User: What surface does this antibody Fv cover on its target, a polymerase beta nucleotidyltransferase domain-containing protein from Bacillota?

Target: MIRASGDFEEIFGVHAAQMLEICRAIKALPDVEKIVLFGSFAKGNAKKQSDIDLAVFFDASDARLLRQYRQLARICVNATLDIQVQPFHTYELATPCGIIEEIEAYGLELCP

Starting binder: VH: QVQLVQSGAEVKKPGASVKVSCKASGYKTTGSPINWVRQAPGQGLEWIGWIFPIAGIIKYNEKFKGRVTMTRDTSISTAYMELSRLRSDDTAVYYCATLDLLPSEGREYWGQGTLVTVSS VL: DIQMTQSPSSLSASVGDRVTITCKASQNVIDELAWFQQKPGKAPKALIYSADNLFSGVPSRFSGSGSGTDFTLTISSLQPEDFATYYCQQSEDLPLTFGQGTKLEIK

Reply: It covers a helical face bearing arginines, leucines and a tyrosine, plus an adjoining strand. Structures and binding effects here are all computed predictions, not measurements. HC and LC mark the binder's heavy and light chains, each numbered sequentially; unmarked residues belong to the target.

User: HC Phe52, in CDR-H2, packs against Leu65 and Tyr69. Does F52N leave affinity intact?

Reply: No, predicted affinity drops. HC Asn52 hydrogen-bonds to Tyr69, but that probably cannot replace an aromatic ring covering two hydrophobic neighbours.

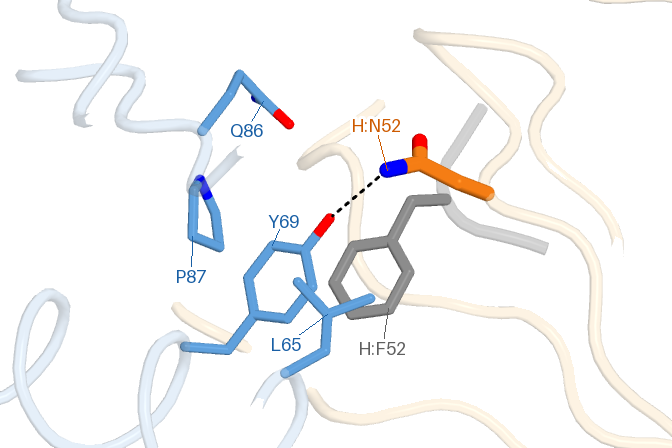
HC F52N near Leu65 and Tyr69, with the old side chain gray, the new one orange and target residues blue. Each close-up shows one of several predicted models, with close polar atoms joined by dashes; the description keeps to bonds found in a majority of the models.

User: In CDR-H3, HC Leu102 rests on Ala73 and Arg74, while HC Ser104 grazes Val77. Do L102K and S104I together reduce affinity?

Reply: No, predicted affinity seems steady. HC Lys102 only brushes Val77, and HC Ile104 makes a backbone hydrogen bond to Arg74, perhaps offsetting the lost packing. The starting design stays.

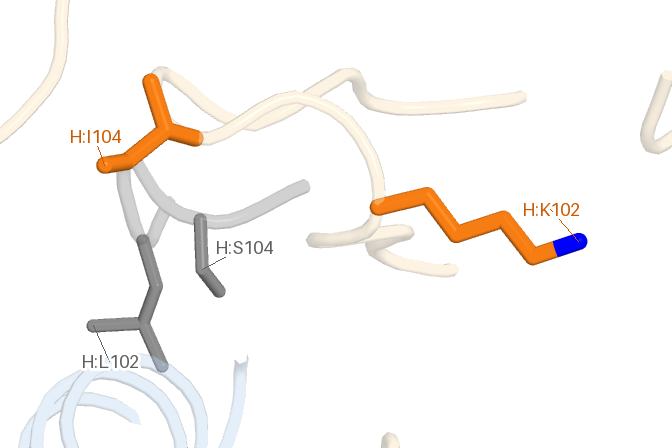
HC L102K and S104I, with the old binder overlaid on the new pose.

User: LC Glu32, in CDR-L1, forms a salt bridge with Arg70. What is the effect of E32I?

Reply: Negative, and strongly so in the prediction. The mutant has no reliable pose. Isoleucine cannot pair with arginine, so the acid is probably an important anchor.

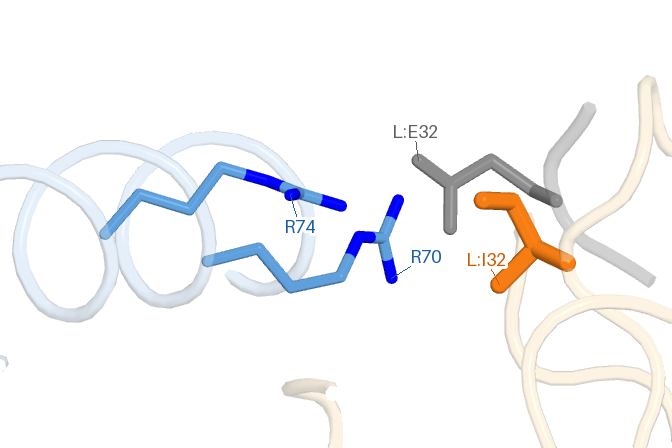
LC E32I near Arg70 and Arg74.

User: HC Gly31, in CDR-H1, lightly touches Tyr69 and the strand from Gln84 to Gln86. Does G31A weaken binding when combined with HC L102S, which replaces the leucine on Ala73 and Arg74?

Reply: No, predicted binding looks unaffected, and neither is kept. HC Ala31 still makes only glancing contact, and HC Ser102 just reaches Val77. Two mutants now suggest that leucine is dispensable.

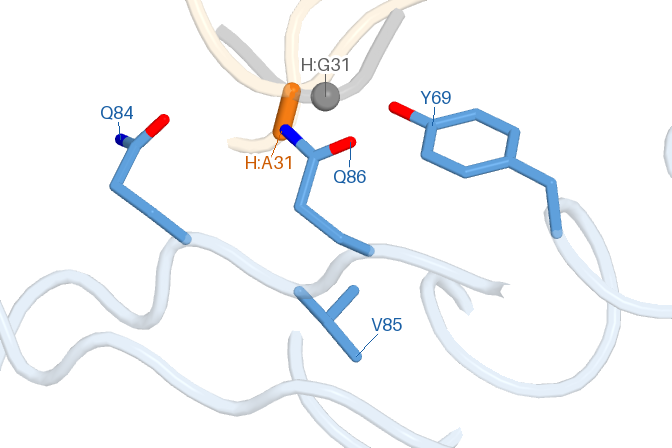
HC G31A near Tyr69, Gln84, Val85 and Gln86.

User: What consequence does HC G31Y, at that same glycine, have alongside LC E92Q, which replaces a CDR-L3 glutamate paired with Arg67?

Reply: Predicted binding becomes weaker. HC Tyr31 packs on Gln84, but LC Gln92 loses the salt bridge, and HC Ser32 loses its backbone hydrogen bond to Tyr69. Either the added bulk or the missing charge could be responsible.

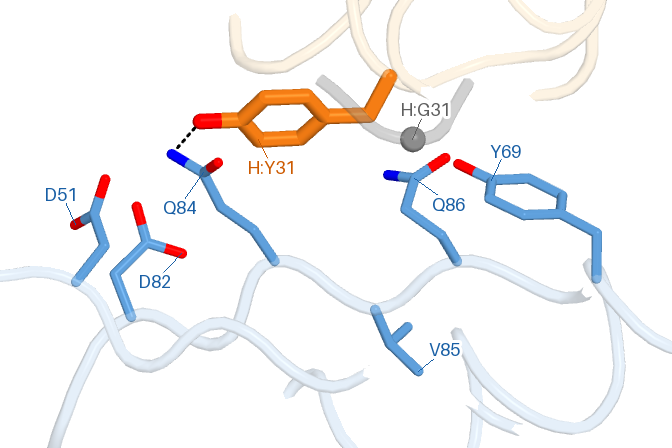
HC G31Y near Tyr69, Gln84 and Gln86.

User: HC Ala55, in CDR-H2, sits against Gln86 and Phe88. Does A55P leave affinity intact, together with HC S104A at the serine grazing Val77?

Reply: Yes, predicted affinity is about the same, so the starting design stays. HC Pro55 leaves the strand and skims Ile99. New backbone hydrogen bonds from HC Ala104 and HC Glu105 to Arg74 may compensate.

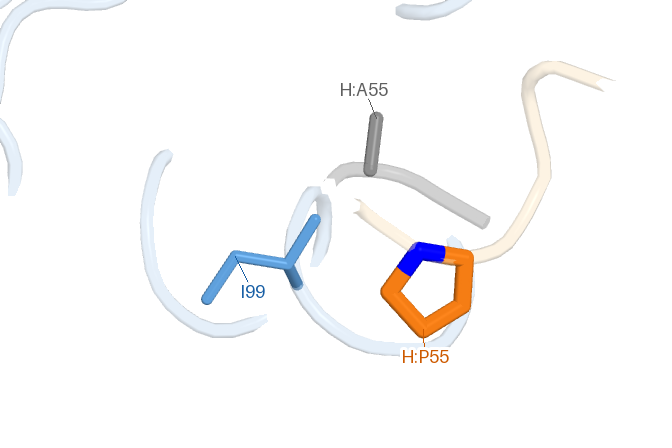
HC A55P near Ile99, with the old binder overlaid on the new pose.

User: Does HC A55I alone, replacing that alanine on Gln86 and Phe88, reduce affinity?

Reply: Yes, predicted affinity decreases, and the pose becomes uncertain. There may be too little room against the strand for a larger, branched side chain.

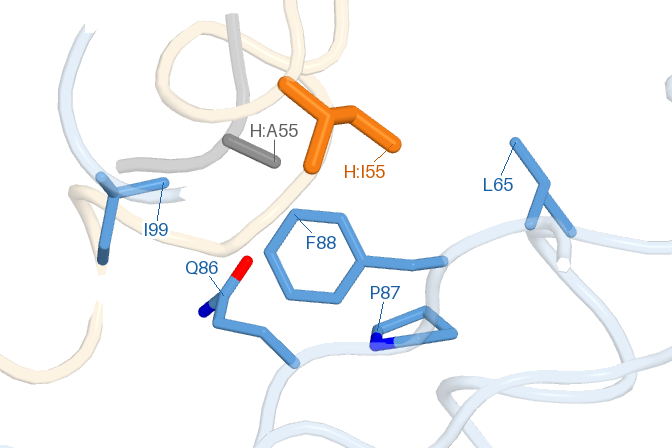
HC A55I near Gln86, Pro87 and Phe88.

User: HC Gly106, in CDR-H3, has no consistent target contact. What is the effect of G106E?

Reply: Positive, by prediction. HC Glu106 forms salt bridges with both Arg70 and Arg74, and HC Leu101 now packs on Arg74. These arginines lie one helical turn apart, so a single acid can reach both, which likely explains the gain. This becomes the best design so far.

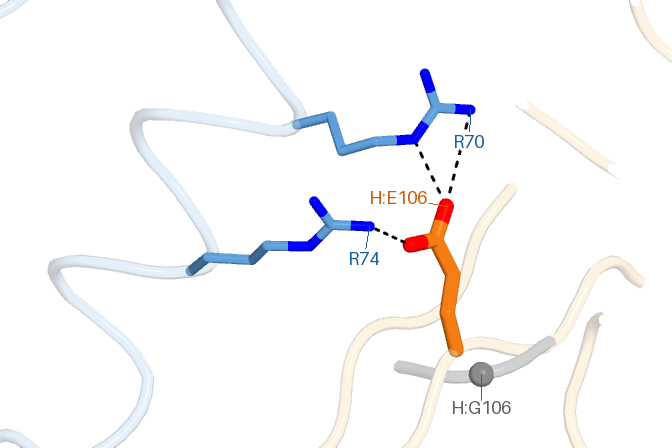
HC G106E near Arg70 and Arg74, with the old binder overlaid on the new pose.

User: HC Lys59, in CDR-H2, pairs with Asp62 and hydrogen-bonds to Tyr91. LC Tyr49, in the framework, packs on and hydrogen-bonds to Arg74. Do HC K59Y and LC Y49F weaken binding?

Reply: Yes, predicted binding is much weaker, with no dependable pose. One substitution removes a positive charge and the other a hydroxyl, so either lost polar contact might matter.

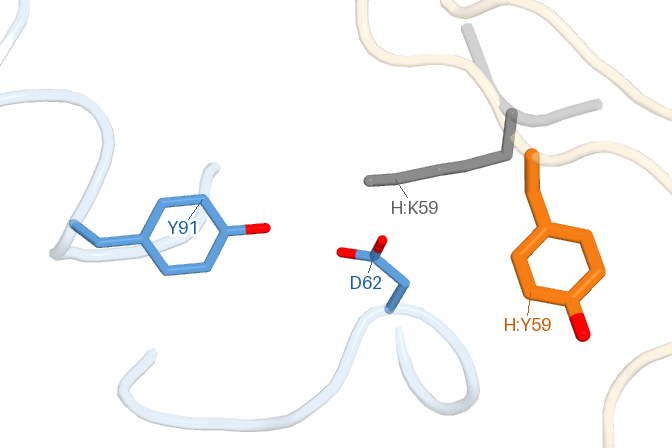
HC K59Y near Asp62 and Tyr91.

User: HC Ile57, in CDR-H2, lies on Leu65 and Phe88, and HC Leu99, in CDR-H3, on Arg70. What consequence do I57H and L99Y have?

Reply: Predicted binding becomes stronger. HC His57 keeps the packing and adds a hydrogen bond to the Pro87 backbone, while HC Tyr99 spans Tyr69 and Arg70. HC Glu108 also gains a salt bridge to Arg70. Rings that combine packing with polar groups plausibly suit this mixed surface, though the credit cannot be divided. Both join HC G106E in the best design so far.

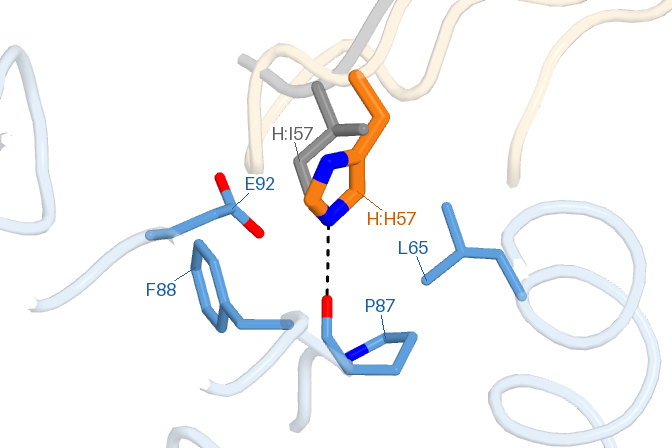
HC I57H near Leu65, Pro87 and Phe88.

User: HC Trp50, in CDR-H2, now covers Ala63, Leu65 and Leu66, and LC Glu92 pairs with Arg64. Do HC W50M and LC E92W leave affinity intact?

Reply: No, predicted affinity drops. The pose shifts, HC Met50 holds only Leu66, and LC Trp92 lies against Arg67 with no salt bridge. Reduced hydrophobic coverage is one plausible cause.

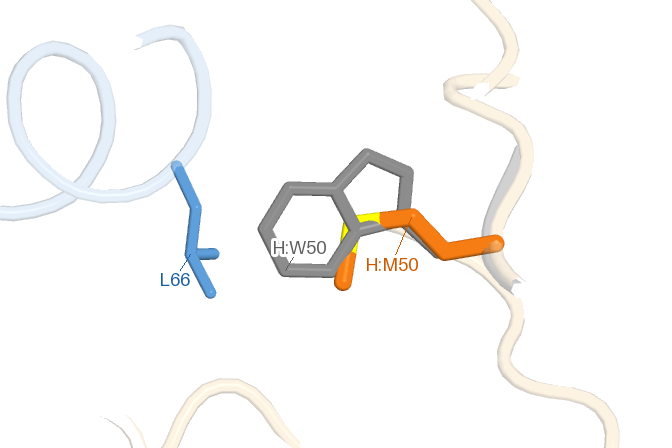
HC W50M near Leu66, with the old binder overlaid on the new pose.

User: HC Ala55 contacts Gln86 and Phe88, and HC Glu106 pairs with Arg74. Do A55M and E106Y reduce affinity?

Reply: Yes, predicted affinity falls sharply. HC Met55 hardly reaches Gln86, and HC Tyr106 packs on Arg70 but cannot form a salt bridge. This fits the earlier hints that HC position 55 is cramped and HC position 106 favors an acid.

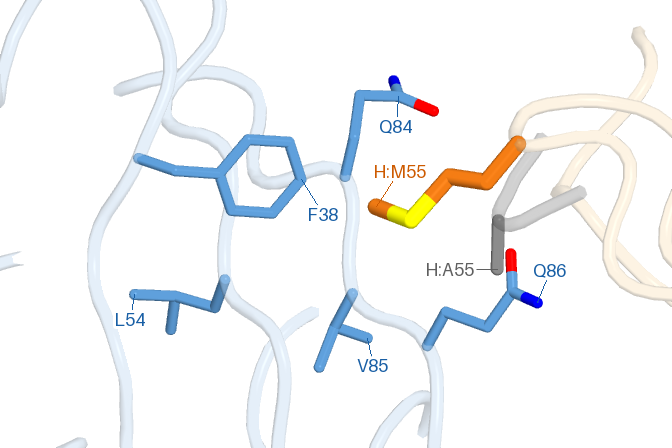
HC A55M near Gln84, Val85 and Gln86, with the old binder overlaid on the new pose.

User: HC Pro33, in CDR-H1, touches Tyr69, and HC Tyr99 touches Tyr69 and Arg70. What is the effect of P33L with Y99F?

Reply: Strongly negative, as modelled. Both new residues still reach Tyr69, but HC Phe99 trades Arg70 for Ala73, and HC Ser32 loses its packing on Tyr69. Losing proline's rigidity or tyrosine's hydroxyl may matter, though the contacts hardly explain so large a drop.

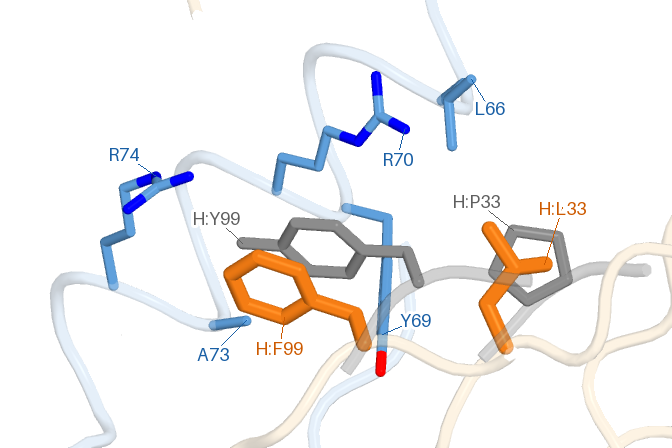
HC P33L and Y99F near Leu66, Tyr69, Arg70 and Ala73.

User: HC Leu101, in CDR-H3, packs on Ala73, Arg74 and Val77, and LC Glu92 pairs with Arg64. Do HC L101F and LC E92R weaken binding?

Reply: No, they strengthen it in the prediction, and both enter the best design so far. HC Phe101 keeps the leucine's contacts and extends to Tyr69 and Arg70. LC Arg92 puts a positive charge near Arg64, which should be unfavorable. The broader packing may outweigh that, but neither substitution appears alone.

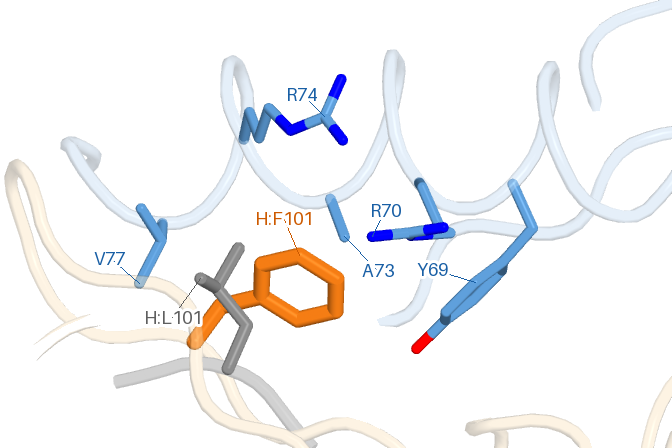
HC L101F near Tyr69, Arg70, Ala73, Arg74 and Val77.

User: In CDR-H2, HC Ile54 rests on Gln86, and HC Ala55 on Gln86 and Phe88. What consequence do I54F and A55S have?

Reply: Predicted binding becomes much weaker. HC Phe54 adds contact with Gln84, but HC Ser55 keeps only Phe88, and HC Phe52 and HC His57 both lose their hold on Pro87. The pair probably disturbs how this loop sits against the strand.

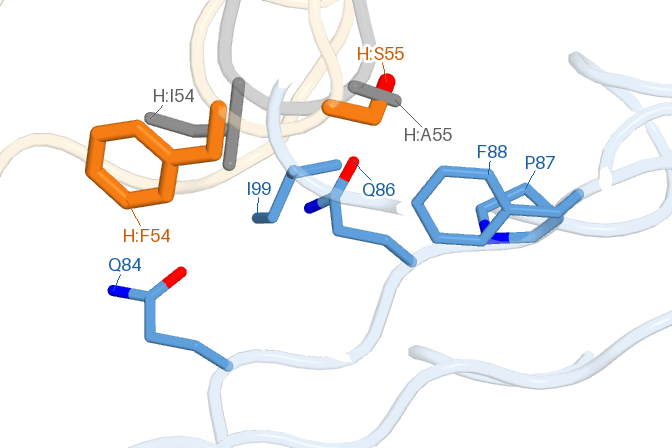
HC I54F and A55S near Gln84, Gln86, Pro87 and Phe88.

User: Which design is best overall?

Reply: The one carrying HC I57H, L99Y, L101F and G106E with LC E92R. It is predicted to bind far better than the starting design, with a confidently modelled interface.

Final binder: VH: QVQLVQSGAEVKKPGASVKVSCKASGYKTTGSPINWVRQAPGQGLEWIGWIFPIAGHIKYNEKFKGRVTMTRDTSISTAYMELSRLRSDDTAVYYCATYDFLPSEEREYWGQGTLVTVSS VL: DIQMTQSPSSLSASVGDRVTITCKASQNVIDELAWFQQKPGKAPKALIYSADNLFSGVPSRFSGSGSGTDFTLTISSLQPEDFATYYCQQSRDLPLTFGQGTKLEIK

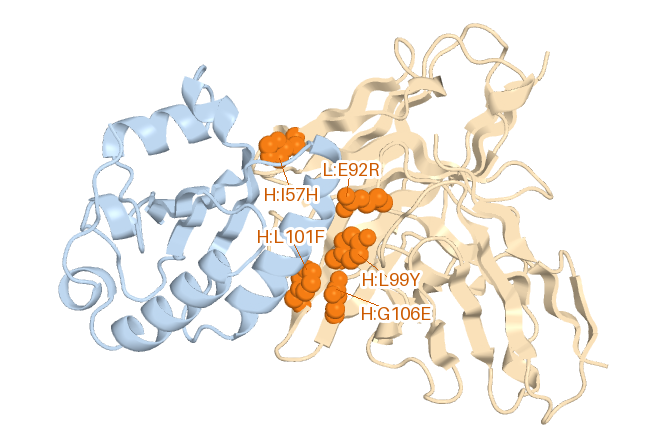
The final complex, with the target pale blue, the binder pale orange and the substituted side chains as orange spheres.

User: What does this target want from a binder?

Reply: The predictions favor acids facing its arginines. HC Glu106 bridges Arg70 and Arg74, while in the final pose LC Glu32 pairs with Arg64 and Arg67, and LC Asp31 with Arg67. HC Lys59 supplies the opposite charge for Asp62.

They also favor aromatic rings across the helical face: HC Trp50, HC Phe52 and HC Tyr99 over Leu65, Leu66 and Tyr69, HC Phe101 from Tyr69 to Val77, and LC Tyr49 on Arg74. At the strand, they favor a small HC Ala55, and HC His57 both packing on Phe88 and bonding to the Pro87 backbone.

HC positions 102 and 104 appear tolerant, and the preference at LC position 92 is unresolved. The predictions argue against removing the acids at LC 32 and HC 106, replacing HC Phe52 with a small polar residue, or crowding the CDR-H2 tip against the strand.